# Reading an antibody interface with a Planctomycetaceae carrier domain

The starting design is an antibody Fv set against the helices and adjoining loops of a carrier domain-containing protein from Planctomycetaceae. All structures and effects on binding described here come from computer models, not experiments.

Target: MQKTEFLELLDELFDLQPGTVQATDDIQKIPGWGSLSFVGLIALIDEEYGVEISPTQILGSGQVNELITQIQTALTARQAA

Starting design: VH: EVQLQESGPGLVKPSETLSLTCTVSGDSIRLALYNWIRQPPGRALEWMGYIYGRGRTVYSLSLRSRITISRDTSKNQYSLRLSSVTAADTAMYYCALQSLKRPENVYWGQGTTVTVSS VL: DIVLTQSPSSLSASVGDRVTITCRASESDLGGIKASTHWFQQKPGKAPKLLIYLNSKLASGVPSRFSGSGSGTDFTLTISSLQPEDFATYYCQQMFFFIVTFGQGTKLEIK

This is the structural model for those sequences.
């Protein structure tokens, strides 16, 4: 998982200019946060990384870094299963 | 751009299953919601459900017990099955695509009429 | 599911008029997730056309006389100076979490 590449995908998802989303941003405060981008985030993670991150996990993530950690954890758990 | 076209029988008997297919052509859009939306004659649009990702589905509460949406990515198609139809299911049926990467990109098929009648 | 109620259900207006259509949701955001509202125009015999996406953003190729605004449970579509081609039925569509809902529609007729 490439952190910079993921941030670029988030820029597109939130309908923002490239380079806008930072790893230290609070997800729920990013311009463009809403139901469409919320579902889009779930879809993005499934399509790009093949893992399911629950609504509760996303809503419980503060910073983008924390979401990245949850994705990395889910990737590790998938390989162990 | 992306083009969508609905296909399937225009007449379905009561208690049978309505089955439609949407063919998606043009540019490939991976991150999208693949919707079915219907409109009874002279009535409002009604969202039925969508499929996304690797086969995840969301259905309207009112149709959840009777609806199945599925996808065949090898044919660039997704399908609607609605079981146990009645006259109330007579409508224009649209497939519609909501891009998740480019939210302004919303595409509709032309629609296909399905009549439920003996 | 959320219920969207549009007001008015129908109206008559003249070319040049300012028209406002409202869309009221039965619920607002939960858990810090805002609803995503789109506005569509539909002419008889045709599929709907996107006018406004994500509450207030103008879709490509849509005239600037169309605008959207709102937050919470209340959203509006405004046509600043009605043109002959604007007589149609207008729908709000809202996504809240995973669920999509359409309003009942507003039929805009020439006076």

Numbering runs sequentially along each chain, following no antibody scheme. Binder residues are marked VH or VL.

The VL loops surround target G34, S35 and L36, hydrogen bonding to that stretch and covering the nonpolar F38, V39, I42 and L59 nearby. VH lies across target G40, A43 and L44. Around the edge, basic binder side chains pair with target E12, D15, D46, E47 and E52. This design is the first lead.

## 1. VL M95V/F96Y

In CDR-L3, VL M95 contacts target S35, L36 and V39, and its backbone hydrogen bonds to S35. VL F96 only grazes S35. The variant scores level with the current lead and is set aside. Valine keeps only the contact with S35, and tyrosine stays peripheral. VH L33 now meets target V39, which may offset the shorter side chain.

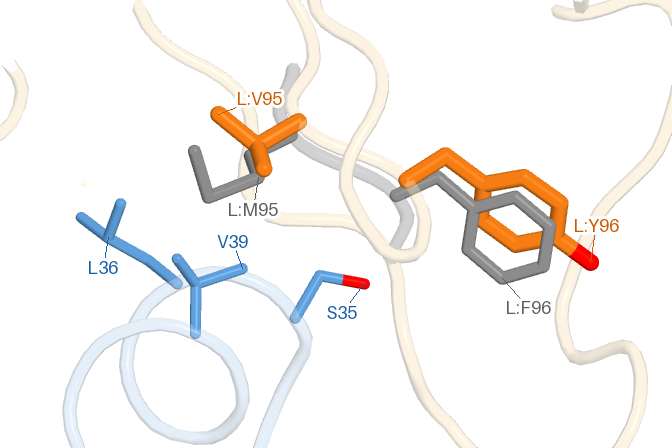
VL M95V/F96Y near target S35, L36 and V39, with old side chains gray, new ones orange and target residues blue. Here and below, any dashes link polar atoms that lie close in one sampled model; the discussion ignores those that don't recur across predictions.

## 2. VH L31T and VL G31D

VH L31 rests against target A43, L44 and E47, while VL G31 brushes L59. The score hardly moves, so the lead stays. Threonine still meets A43 and L44 and hydrogen bonds to E47 through both side chain and backbone, plausibly making up for its smaller surface. The aspartate finds no steady partner.

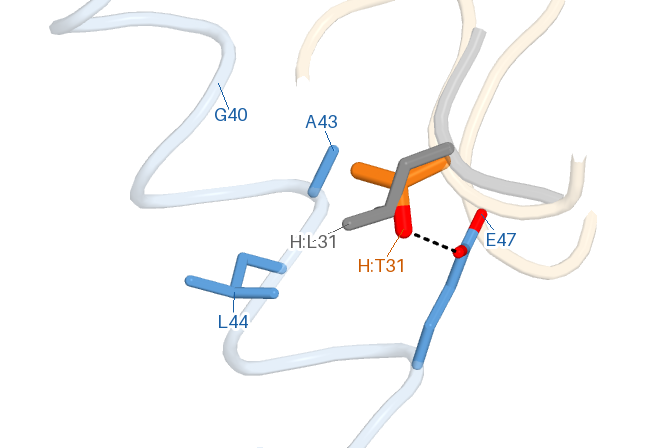
VH L31T beside target G40, A43, L44 and E47.

## 3. VH R56H/L100Q

VH R56 forms salt bridges with target D46 and E52, and VH L100 sits against L36 and G40. This pair ties with the current lead and is not kept. Histidine hydrogen bonds to the same acids, while glutamine stays on G40 and bonds to the L36 backbone. Neutral hydrogen bonds seem to be adequate substitutes at both sites.

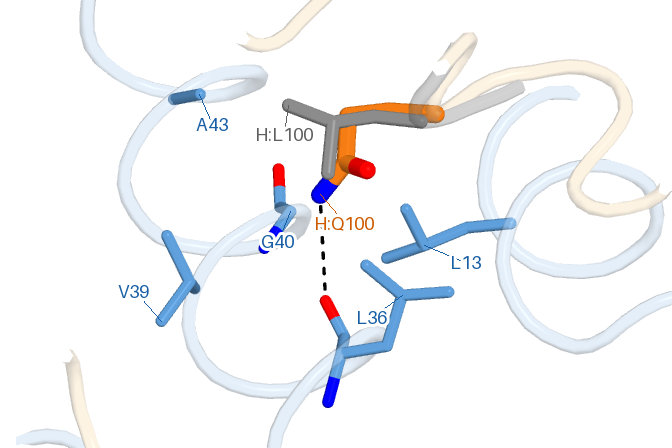
VH L100Q among target L13, L36, V39, G40 and A43.

## 4. VL S36T/M95I

VL S36 hydrogen bonds to the backbone of target S35 and L36, and VL M95 spans S35, L36 and V39. The result is another draw, leaving the lead unchanged. Threonine keeps the bond to L36 and leans against that residue, while isoleucine holds S35 and L36 but misses V39. Methionine's full reach appears dispensable.

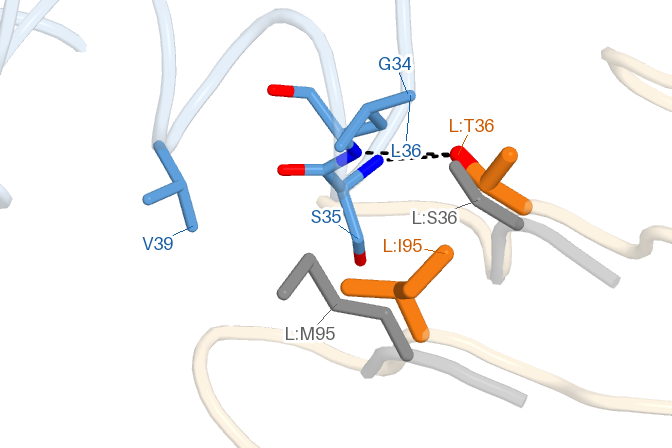
VL M95I/S36T near target G34, S35, L36 and V39.

## 5. VH L100D and VL H38Y

VH L100 covers target L36 and G40, and VL H38 lies just within reach of L36. The variant scores far below the current lead and is dropped. Aspartate retains only G40, while tyrosine presses against L36. Burying a negative charge against a nonpolar patch on an acidic target could be costly, but so could crowding by the tyrosine, and this pair cannot separate the two.

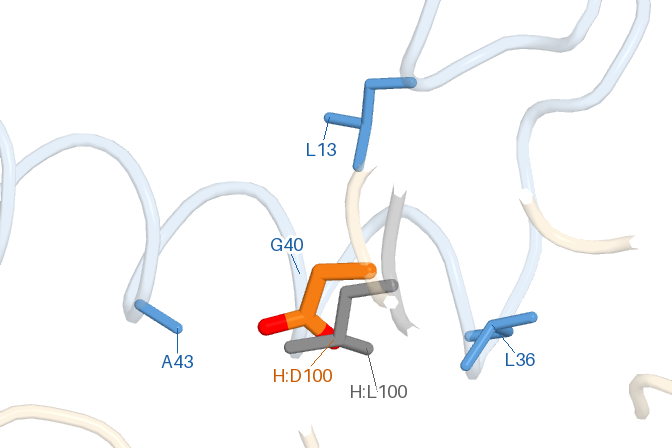
VH L100D facing target L13, L36, G40 and A43.

## 6. VH R30K and VL S36N

VH R30 pairs with target E47, and VL S36 bonds to the S35 and L36 backbone. With both swaps the score holds steady, and neither is adopted. Lysine touches E47 without a salt bridge. Asparagine preserves serine's bonds and reaches G34, suggesting that another small polar group can do the same job.

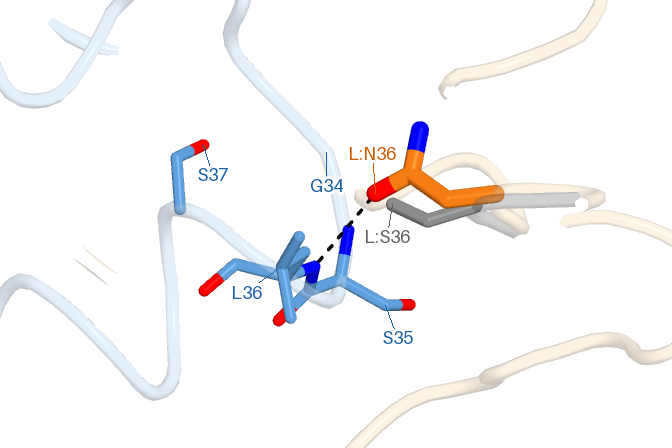
VL S36N beside target G34, S35, L36 and S37.

## 7. VL I33V

VL I33, in CDR-L1, nestles against target G34, S35, F38 and L59. The swap makes no appreciable difference, and the lead stands. Valine, a carbon shorter, gives up L59 and keeps the rest, so that outer contact probably contributes little.

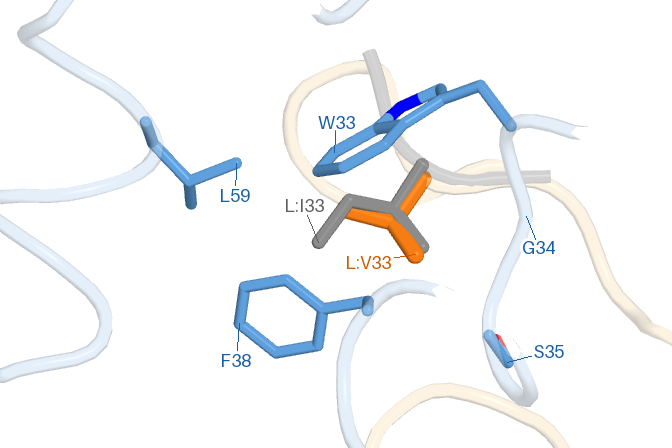
VL I33V against target W33, G34, S35, F38 and L59.

## 8. VH K101R

VH K101, in CDR-H3, forms a salt bridge with target E12. This variant scores above the current lead and replaces it. Arginine makes the same bridge, and elsewhere the VH L31 backbone gains a hydrogen bond to target E47. Arginine's flat guanidinium group may engage the carboxylate with better geometry, although the contacts alone do not establish why it helps.

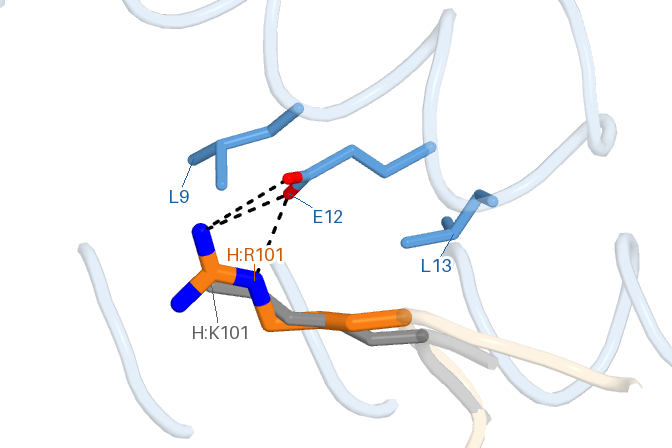
VH K101R near target L9, E12 and L13.

## 9. VL S36D

In the new lead, VL S36 still bonds to the backbone of target S35 and L36. Aspartate scores about the same and is not carried forward. It keeps those bonds and adds contact with L36. Backbone NH groups at the start of a helix often welcome a carboxylate, which may explain why the charge is tolerated here.

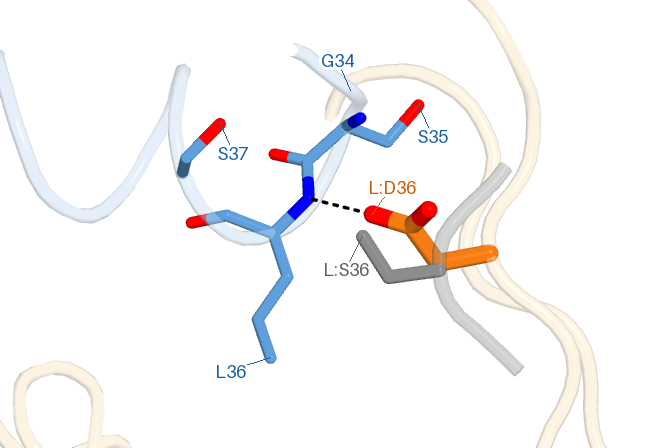
VL S36D beside target G34, S35, L36 and S37.

## 10. VL Y53G

The framework residue VL Y53 lies against target D15 and hydrogen bonds to it. Removing its side chain leaves the score essentially unchanged, and the lead keeps tyrosine. Glycine makes no steady contact, so this edge interaction seems to add little predicted binding strength.

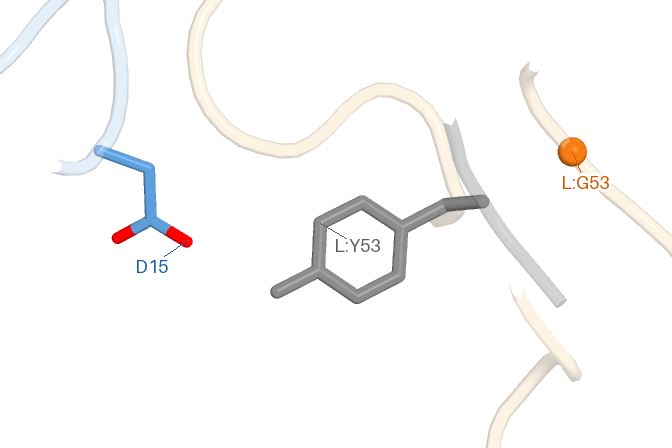
VL Y53G near target D15.

## 11. VH L31I

VH L31 touches target A43, L44 and E47, with its backbone now bonded to E47. The variant falls below the current lead and is discarded. Isoleucine touches the same residues, but the backbone bond disappears, as does the contact of VH Y52 with target V39. Its shape may shift the loop. Branching alone is an unlikely explanation, since threonine was tolerated in variant 2.

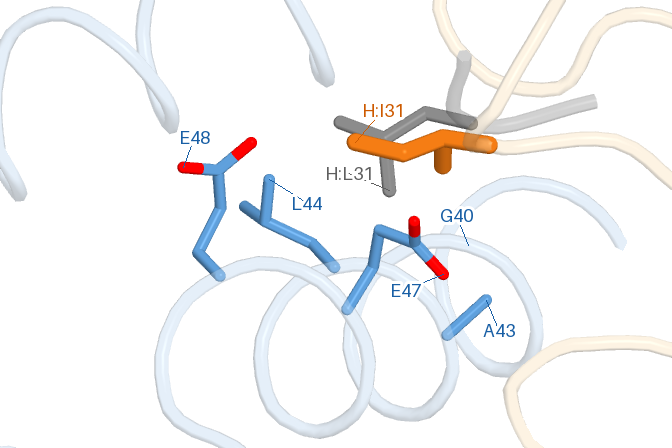
VH L31I near target G40, A43, L44, E47 and E48.

## 12. VH R101K and VL S36Y

VH R101 bridges to target E12, and VL S36 bonds to the S35 and L36 backbone. Together the swaps score below the current lead, which is retained. Lysine still pairs with E12, while tyrosine bonds instead to the backbone of target G32 and W33 and spreads over W33, G34 and L36. Undoing the gain from variant 8 could account for the drop, leaving tyrosine's own effect uncertain.

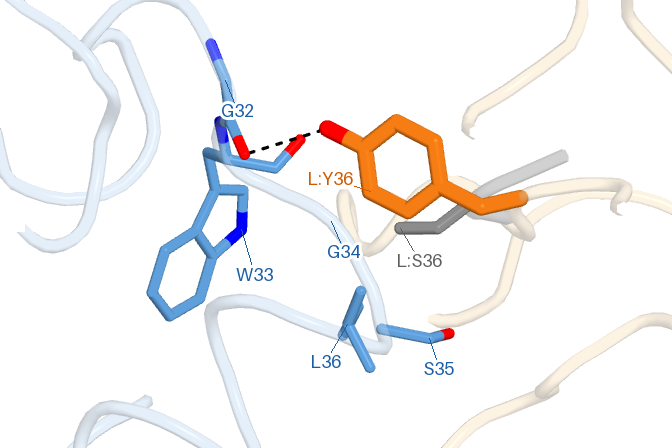
VL S36Y along target G32, W33, G34, S35 and L36.

## 13. VH R101A and VL F97R

VH R101 pairs with target E12. VL F97 contacts target F38 and bonds to S35 through its backbone. The score comes in below the current lead, so both swaps are dropped. Alanine scarcely reaches E12, and the new arginine keeps the S35 bond but leaves F38. The lost salt bridge, the lost aromatic contact or both could be responsible.

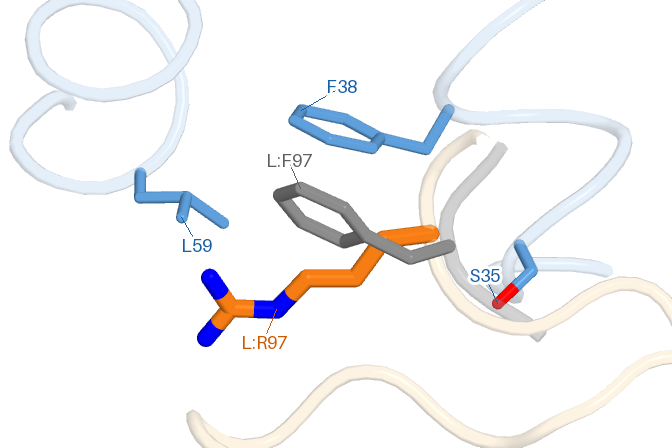
VL F97R near target S35, F38 and L59.

## 14. VH L31N

Here VH L31, with its contacts to target A43, L44 and E47, becomes a polar residue of similar size. The variant matches the current lead without displacing it. Asparagine gives up the nonpolar contacts but bonds to E47 through side chain and backbone, as threonine did, which may compensate. Elsewhere, VH E104 comes close to the like-charged target D15.

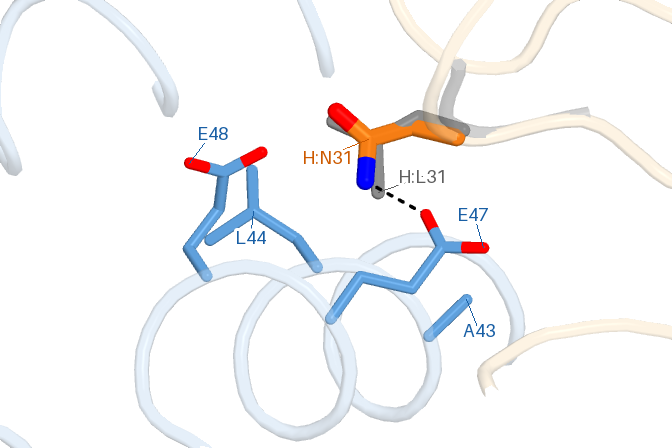
VH L31N beside target A43, L44, E47 and E48.

## 15. VH L100N

VH L100, lying over target L36 and G40, is now swapped alone. Asparagine scores on a par with it, and leucine stays. Like glutamine earlier, the amide meets G40 and bonds to the L36 backbone. Since asparagine and aspartate are close in shape, charge or the accompanying VL H38Y becomes the likelier cause of the drop in variant 5.

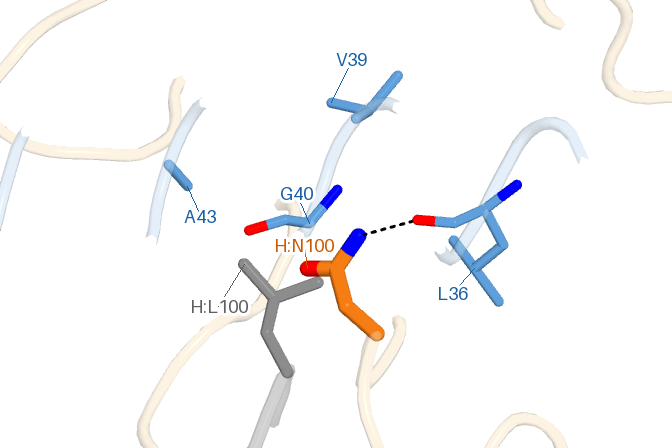
VH L100N near target L36, V39, G40 and A43.

## 16. VH L100W and VL Y53H

VH L100 contacts target L36 and G40, and VL Y53 bonds to D15. This combination lands far below the current lead and is rejected. Tryptophan touches L13, L36, V39, G40 and A43 and bonds to the L36 backbone, while histidine loses D15. The backbones of VH L31 and G53 also let go of target E47. Because VL Y53G was harmless, crowding by tryptophan is the likelier cause, though neither swap is tested alone.

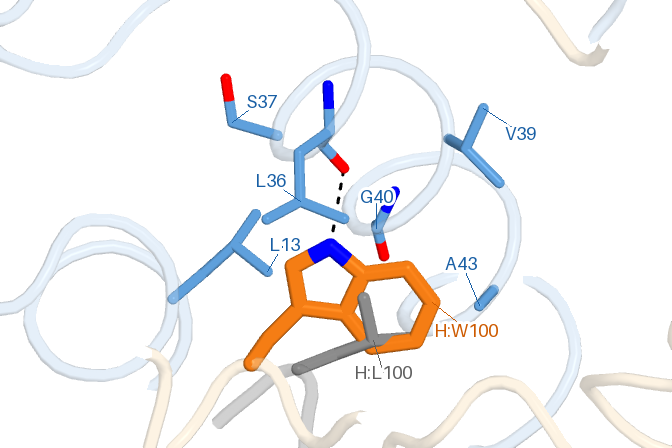
VH L100W among target L13, L36, S37, V39, G40 and A43.

## 17. VH E104G and VL I33V

VH E104 has no steady target contact, and VL I33 meets target G34, S35, F38 and L59. The variant scores above the current lead and takes its place. Glycine makes no contact either, while valine trades L59 for W33. VL I33V alone was neutral on the earlier lead, which points tentatively to VH E104G. Removing an acid that can approach target D15 may ease repulsion, or glycine may relax the loop.

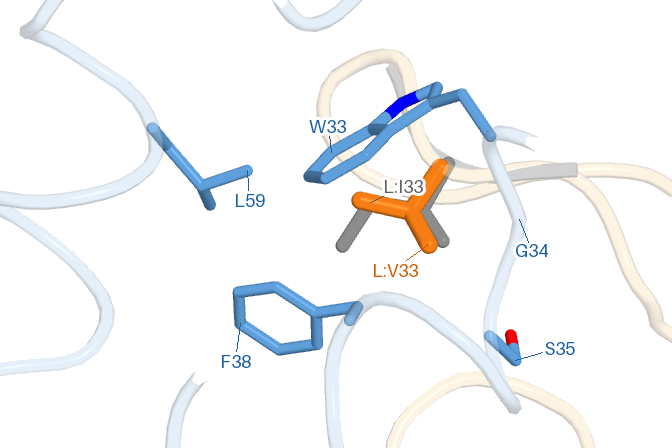
VL I33V with target W33, G34, S35, F38 and L59.

## What the predictions favor

The best design carries VH K101R/E104G and VL I33V. It scores far above the start, with a confidently predicted interface.

Final design: VH: EVQLQESGPGLVKPSETLSLTCTVSGDSIRLALYNWIRQPPGRALEWMGYIYGRGRTVYSLSLRSRITISRDTSKNQYSLRLSSVTAADTAMYYCALQSLRRPGNVYWGQGTTVTVSS VL: DIVLTQSPSSLSASVGDRVTITCRASESDLGGVKASTHWFQQKPGKAPKLLIYLNSKLASGVPSRFSGSGSGTDFTLTISSLQPEDFATYYCQQMFFFIVTFGQGTKLEIK

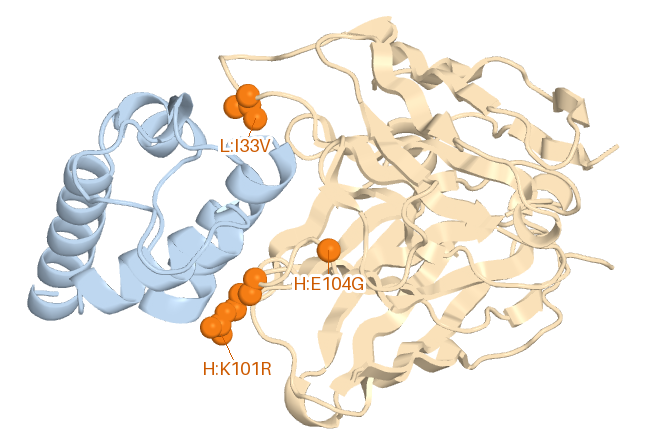
The final complex, with the target pale blue, the binder pale orange and side chains that differ from the start shown as orange spheres.

At the center, the models favor hydrogen bonds to target S35 and L36, supplied by the VL K34, M95 and F97 backbones and a small polar side chain at VL 36. Beside them, the nonpolar patch around target F38, V39 and I42 is covered by VL V33, M95, F97 and F98. Some trimming is tolerated at VL 33 and 95, while the aromatic at VL 97 is safer kept.

Over target L36 and G40, VH 100 accepts leucine or a neutral amide. Aspartate and tryptophan are best avoided there, although each was tried only with a second swap. At VH 31, the predictions favor leucine or a small polar residue that bonds to target E47 over isoleucine.

Around the acidic rim, the clearest preference is arginine at VH 101, facing target E12. VH R54 and R56 pair with target D46 and VL K57 with D15, and an unpaired acid at VH 104 is probably better removed. Throughout, fit and charge appear to matter more than simply touching more of the target.